Biochemist: Which surface of this Phytophthora megakarya avirulence protein are we covering with a nanobody?

The target is: MRLKNTSVKLKENRSLLEWLKYTEAYAWPRGKTLDRLTEVAPEKEVAIFLQGLKNVPSMKTIGHKLQLAQFEQWWRMDMTSHDLAKSLGILKISESMGTEKSILFFEYRLFLLKKALPSTP

The starting nanobody is: DVQLQESGGGSVQAGGSLTLSCTASGLVYSIYAMGWYRQAPGKERELIATIRKGGRTNYKDSVQGRFIITRDNTGDNTKSTVTLQMNRLKPEDTAVYYCNTRSYFSKKQTWGQGTRVTVSS

Backbone model:
């Protein structure tokens, strides 16, 4: 089944959730899975969707793994946490507090901090 | 969404100079790289110069030292402009030149309409 309407909540699509389980069961490279998701939905919506998957017990692990793969792609493109915040529309963090967007922002910021640590002697 | 407006181009004798300009508007904060491709008749489109958000440049060997890509760093976050200064032009530089952007959040590149450059001997 194909995704429709790029602004629709992806987590409500049962065919998508089963497809994700299929890709994990068949050990798809996570970059390949991400490529398919971003073909049918804006990358921002995919990012928010993956953060939300971490709240679904049966999908938490695949959501986390795909999110890290997406963060790796962003990091290789030199995206900063500021760039992500602007792209998500988080200009006033108090208005976004507790949302999936704000959690996604802090997760990426943590990811970037972790990347900096391995480069320190 | 990003929209591109190109300018410059035209005809010049060998040894001459031209400046191409490309202005991106729309979601410009999501652009991590802008650059120039060219396509001569009967040939494949080829990358000739890029500039990343941090200012890092990269050039095809055949234009290294002759072409200079720069980015306007003025504080207007609604537009992003790059220029390509082309010096010591040769007949083999004759081609249609295309501005290109790459975004953090899109697998599709955005292309300009193309600007013809003709270098006569």

Structural biologist: A patch of helices and loops, spanning parts of target residues 35–44 and 74–87, though the starting nanobody cannot be placed reliably. Every structure and effect on binding here is computed, not measured. Numbering runs sequentially along each chain, not by an antibody scheme. Each mutant is compared with the baseline, the best design so far.

Biochemist: If we introduce Tyr104→Asn in CDR3, should we expect the binder to improve?

Structural biologist: No, expect a decline. Neither version has a dependable pose, so contacts cannot explain it. We keep tyrosine.

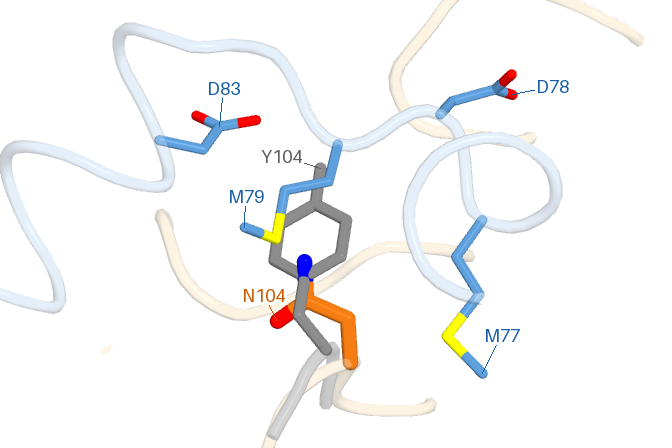
Tyr104→Asn near target Met77, Asp78, Met79 and Asp83, with the old side chain gray, the new one orange and target residues blue. In every panel, a dashed line is a polar contact in that particular model; a bond that most other predictions lack is treated as absent in the text.

Biochemist: True or false: Ser30→Glu/Gly54→Lys strengthens predicted binding.

Structural biologist: True, and this becomes the baseline. A defined pose emerges, with Glu30 in CDR1 forming a salt bridge to the target's Lys44 and resting against its Ser87. Lys54 in CDR2 lies against target Asp78. Both new charges meet opposite ones, but this mutant cannot divide the credit.

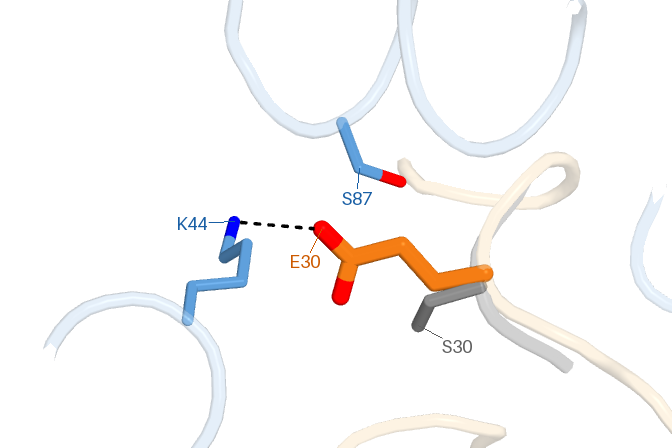
Ser30→Glu with target Lys44 and Ser87.

Biochemist: Characterise the effect of Tyr32→Ser in CDR1.

Structural biologist: Strongly favourable: predicted binding improves greatly, and we carry it forward. Both side chains contact the target's Met77, so the contacts leave the gain unexplained. Perhaps the smaller residue lets the loops settle more comfortably.

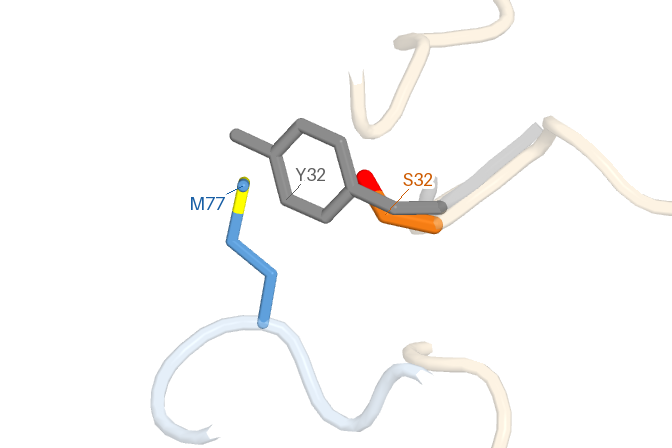
Tyr32→Ser with target Met77.

Biochemist: Summarise the consequence of Arg52→Tyr in CDR2.

Structural biologist: Reduced binding is predicted. Arginine makes a salt bridge with the target's Asp78, which tyrosine only grazes. A neutral ring is probably a poor substitute for positive charge beside that carboxylate.

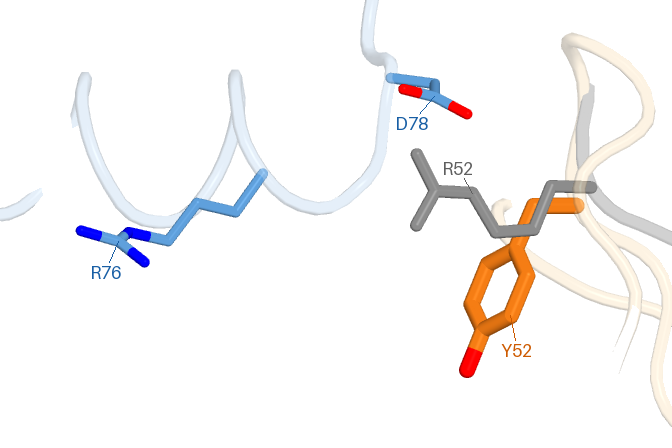
Arg52→Tyr with target Arg76 and Asp78.

Biochemist: Should we expect Ser106→Asn in CDR3 to help?

Structural biologist: Yes, improvement is expected, and it joins the baseline. Serine offers just a hydrogen bond from its backbone to target Glu43. Asparagine keeps that, hydrogen-bonds to the target's backbone at Thr38, Ala41 and Glu43, and nestles against Pro42 and Glu43. The amide's reach apparently outweighs a lost hydrogen bond between the binder's Tyr104 and the backbone of target Asp78.

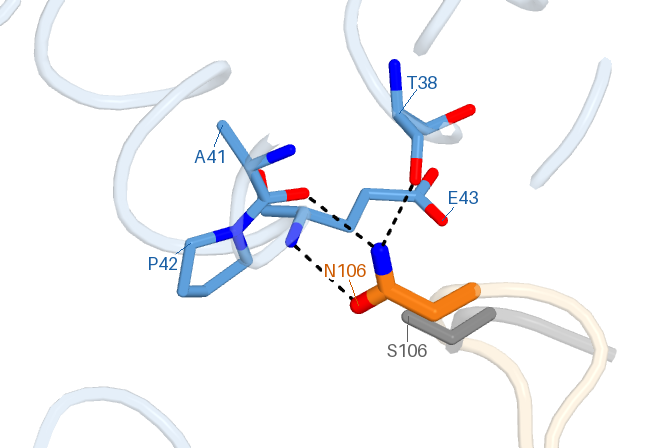
Ser106→Asn with target Thr38, Ala41, Pro42 and Glu43.

Biochemist: True or false: Lys54→Arg tightens the modelled interaction.

Structural biologist: False; it is essentially unchanged, so lysine stays. Either long, positive side chain lies against the target's Asp78, and the guanidinium seems to add nothing.

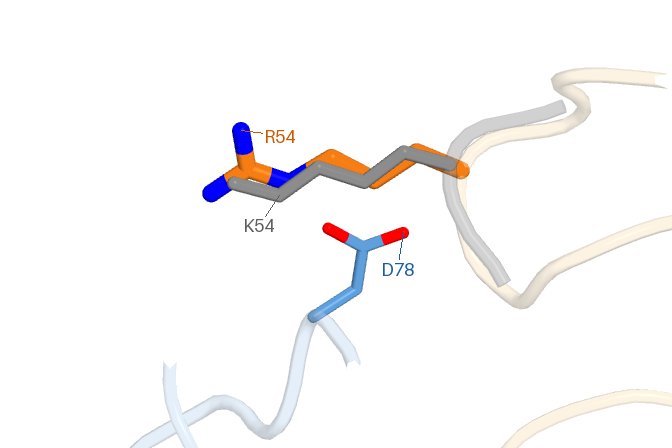
Lys54→Arg with target Asp78.

Biochemist: How would you characterise Tyr29→His in CDR1?

Structural biologist: Neutral: predicted binding is about the same. Histidine leans on the target's Lys86 and Ser87 as tyrosine does, suggesting that another flat ring can serve. The binder's Glu30 gains a hydrogen bond to Ser87 without clear benefit, and tyrosine stays.

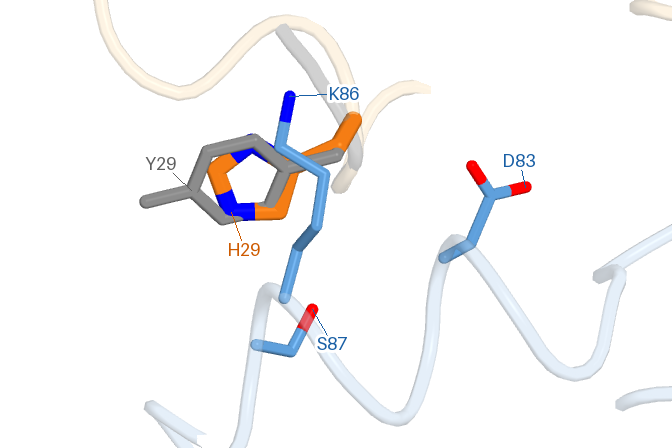
Tyr29→His with target Asp83, Lys86 and Ser87.

Biochemist: Sum up the consequence of Tyr104→Gly.

Structural biologist: Greatly reduced binding is predicted. Tyrosine sits against target Met77, Asp78, Met79 and Asp83, hydrogen-bonding to the last. Glycine merely brushes Trp74 and the two methionines. The binder's Phe105 also loses target Glu43 and Lys44, and its Asn106 loses the bond to Thr38. New contacts elsewhere do not compensate, so the ring probably both covers the methionines and steadies CDR3.

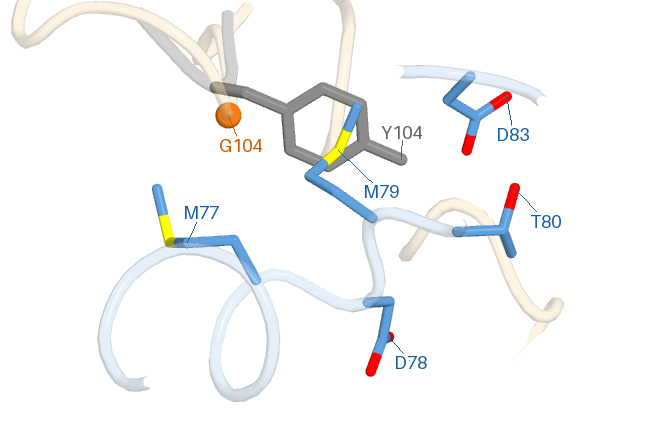
Tyr104→Gly with target Met77, Asp78, Met79, Thr80 and Asp83.

Biochemist: If we introduce Tyr29→Leu, should the binder improve?

Structural biologist: No, expect a steep decline. Leucine retains the target's Lys86 but loses Ser87. The binder's Glu30 also leaves Ser87, and its Tyr104 no longer fits snugly against target Asp78 and Asp83. Since histidine is tolerated, ring shape seems to matter more than hydrophobicity.

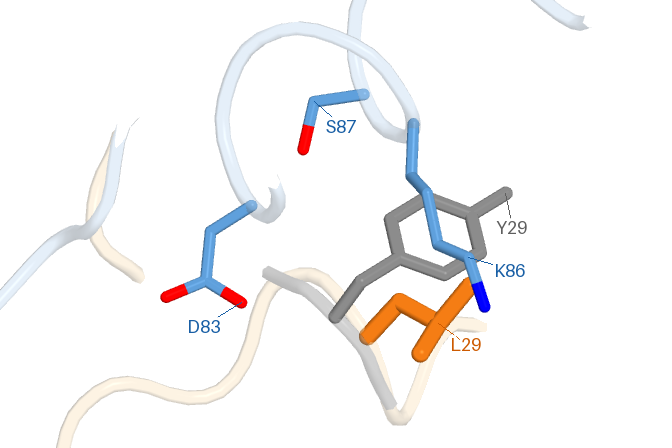
Tyr29→Leu with target Asp83, Lys86 and Ser87.

Biochemist: True or false: Ser32→His/Tyr104→Pro strengthens binding in the model.

Structural biologist: False; it gets much weaker. Both original residues touch the target's Met77, whereas the mutant has no trustworthy pose. Histidine adds bulk, while proline removes the aromatic ring and constrains the backbone. Either or both could be responsible.

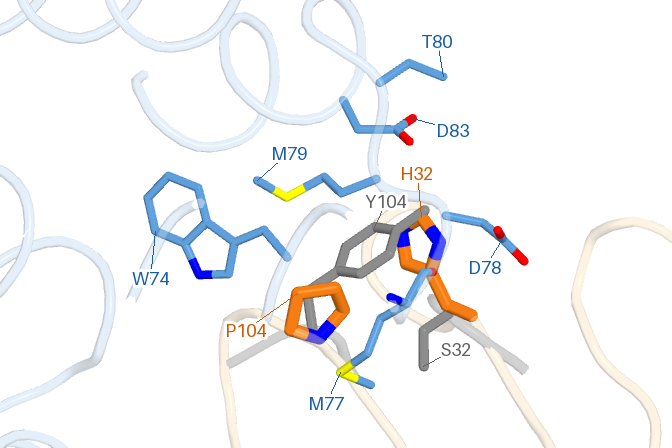
Ser32→His/Tyr104→Pro with target Trp74, Met77, Asp78, Met79, Thr80 and Asp83.

Biochemist: Characterise the effect of Ser32→Tyr.

Structural biologist: Unfavourable: predicted binding suffers. Contact with target Met77 persists, so again the contacts offer no explanation. The result does agree with the earlier preference for serine, now with the binder's Asn106 in place.

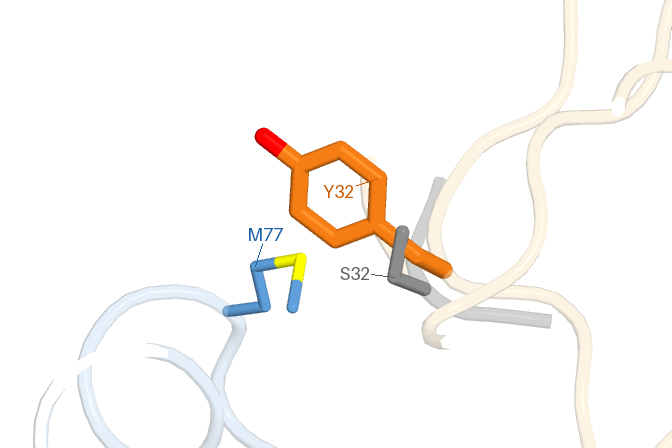
Ser32→Tyr with target Met77.

Biochemist: Summarise what Arg52→Lys does.

Structural biologist: Predicted binding is essentially unaltered, and arginine stays. Here arginine bridges to the target's Asp78 and hydrogen-bonds to the backbone of its Arg76, while lysine only skims both. Given the decline with tyrosine, nearby positive charge may count for more than those exact bonds.

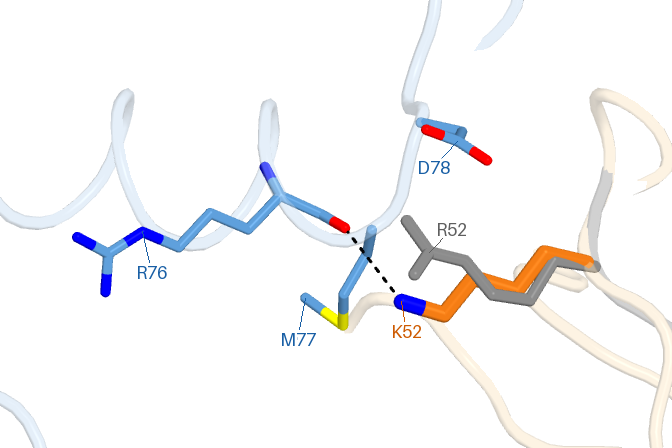
Arg52→Lys with target Arg76, Met77 and Asp78.

Biochemist: Should we expect an improvement from Tyr104→Arg?

Structural biologist: No, expect a large decline. Tyrosine's contacts with the target's methionines and aspartates give way to an uncertain placement of the whole binder. Arginine could in principle pair with an aspartate, but presumably cannot replace a ring over Met77 and Met79.

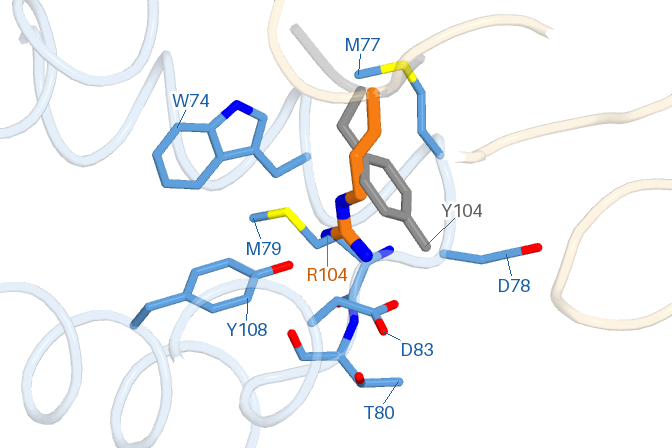
Tyr104→Arg laid onto the baseline pose, with target Trp74, Met77, Asp78, Met79, Thr80 and Asp83.

Biochemist: True or false: Tyr29→Glu/Phe105→Asn improves predicted binding.

Structural biologist: False; it falls sharply, and no reliable pose remains. In the baseline, Tyr29 covers target Lys86 and Ser87, while Phe105 in CDR3 reaches target Glu43, Lys44, Trp74, Met79 and Ser87. Losing those rings plausibly removes much of the packing, though we cannot separate the two mutations.

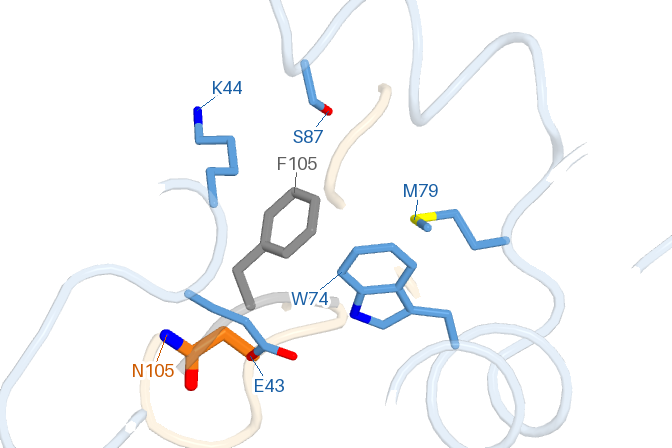
Phe105→Asn laid onto the baseline pose, with target Glu43, Lys44, Trp74, Met79 and Ser87.

Biochemist: How do you characterise Glu30→Gln?

Structural biologist: Unfavourable: binding is expected to suffer. Glutamine has nearly the same shape but no charge. The salt bridge to target Lys44 disappears, leaving only faint contact with it and Ser87. That suggests glutamate's charge contributes in its own right.

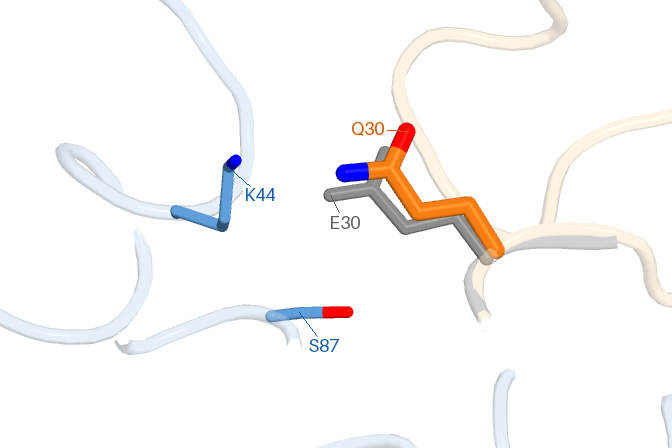
Glu30→Gln with target Lys44 and Ser87.

Biochemist: Sum up the outcome of Tyr29→Lys.

Structural biologist: Much weaker binding is predicted. Tyrosine lies against the target's Lys86 and Ser87, but with lysine the binder cannot be placed with confidence. Like leucine, it lacks a ring, and it may also repel Lys86.

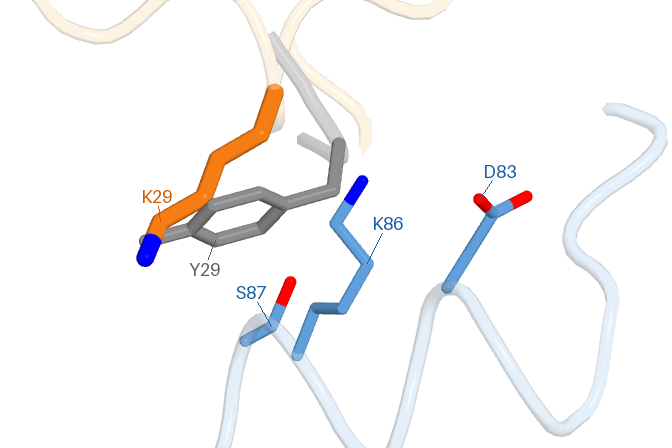
Tyr29→Lys with target Asp83, Lys86 and Ser87.

Biochemist: If we introduce Arg102→Gln/Asn106→Ser in CDR3, should the binder improve?

Structural biologist: No, expect a decline. Neither residue at 102 contacts the target consistently. Serine at 106 keeps its backbone bond to target Glu43 but gives up asparagine's bonds to the backbone of Thr38, Ala41 and Glu43. The earlier single mutation at 106 suggests this could suffice, though an effect from 102 remains possible.

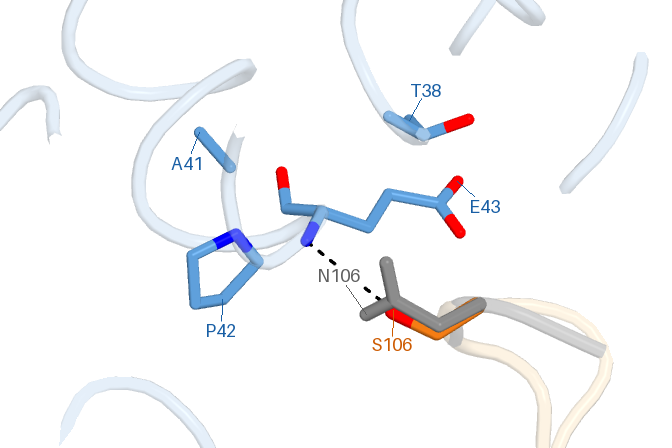
Asn106→Ser with target Thr38, Ala41, Pro42 and Glu43.

Biochemist: True or false: Ser103→Met in CDR3 strengthens computed binding.

Structural biologist: False; it is essentially unchanged, so serine stays. Both residues make only glancing contact with target Met77, so the extra hydrophobic length seems unused. The binder's Glu30 gains a hydrogen bond to target Ser87, and its Lys53 settles against target Asp78, without evident benefit.

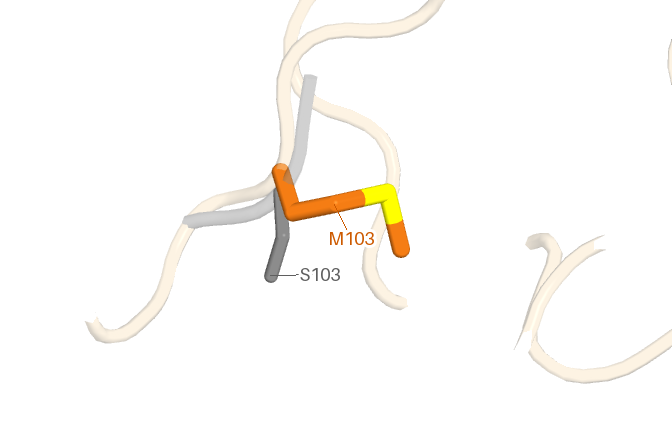
Ser103→Met, with no target residue close enough to be drawn.

Biochemist: Which design is best overall?

Structural biologist: The one carrying Ser30→Glu/Tyr32→Ser/Gly54→Lys/Ser106→Asn. It has a confidently modelled interface and is predicted to bind far better than the start.

Its sequence is: DVQLQESGGGSVQAGGSLTLSCTASGLVYEISAMGWYRQAPGKERELIATIRKKGRTNYKDSVQGRFIITRDNTGDNTKSTVTLQMNRLKPEDTAVYYCNTRSYFNKKQTWGQGTRVTVSS

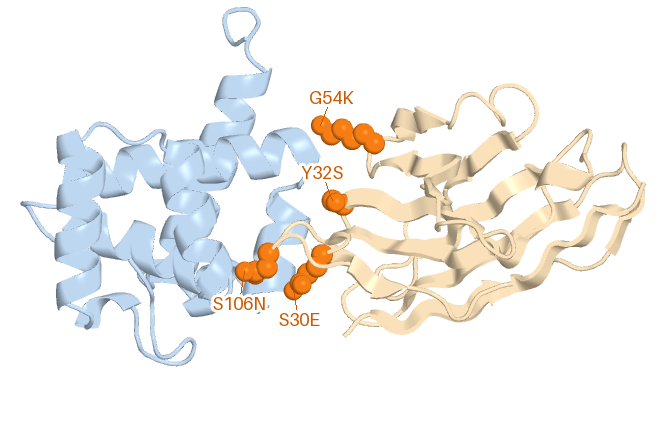
The whole final complex, with the target pale blue, the binder pale orange and side chains that differ from the start as orange spheres.

Biochemist: What does this target want from a binder?

Structural biologist: The predictions favour aromatic packing flanked by complementary charges. The binder's Tyr104 covers target Met77 and Met79 and hydrogen-bonds to Asp83. Binder position 29 wants a ring, tyrosine or histidine, against target Lys86 and Ser87. The binder's Phe105 spans both stretches of the site, though it is never changed alone.

Around those, they favour glutamate at binder position 30 facing target Lys44, and arginine or lysine at 52 near target Asp78. Either also serves at 54, while the binder's untested Lys53 forms a salt bridge with target Asp83. Position 32 does better with small serine, and 106 with asparagine reaching the target's backbone from Thr38 to Glu43.

They argue against losing the rings at binder positions 29 and 104, neutralising 30 or 52, and placing bulky tyrosine at 32.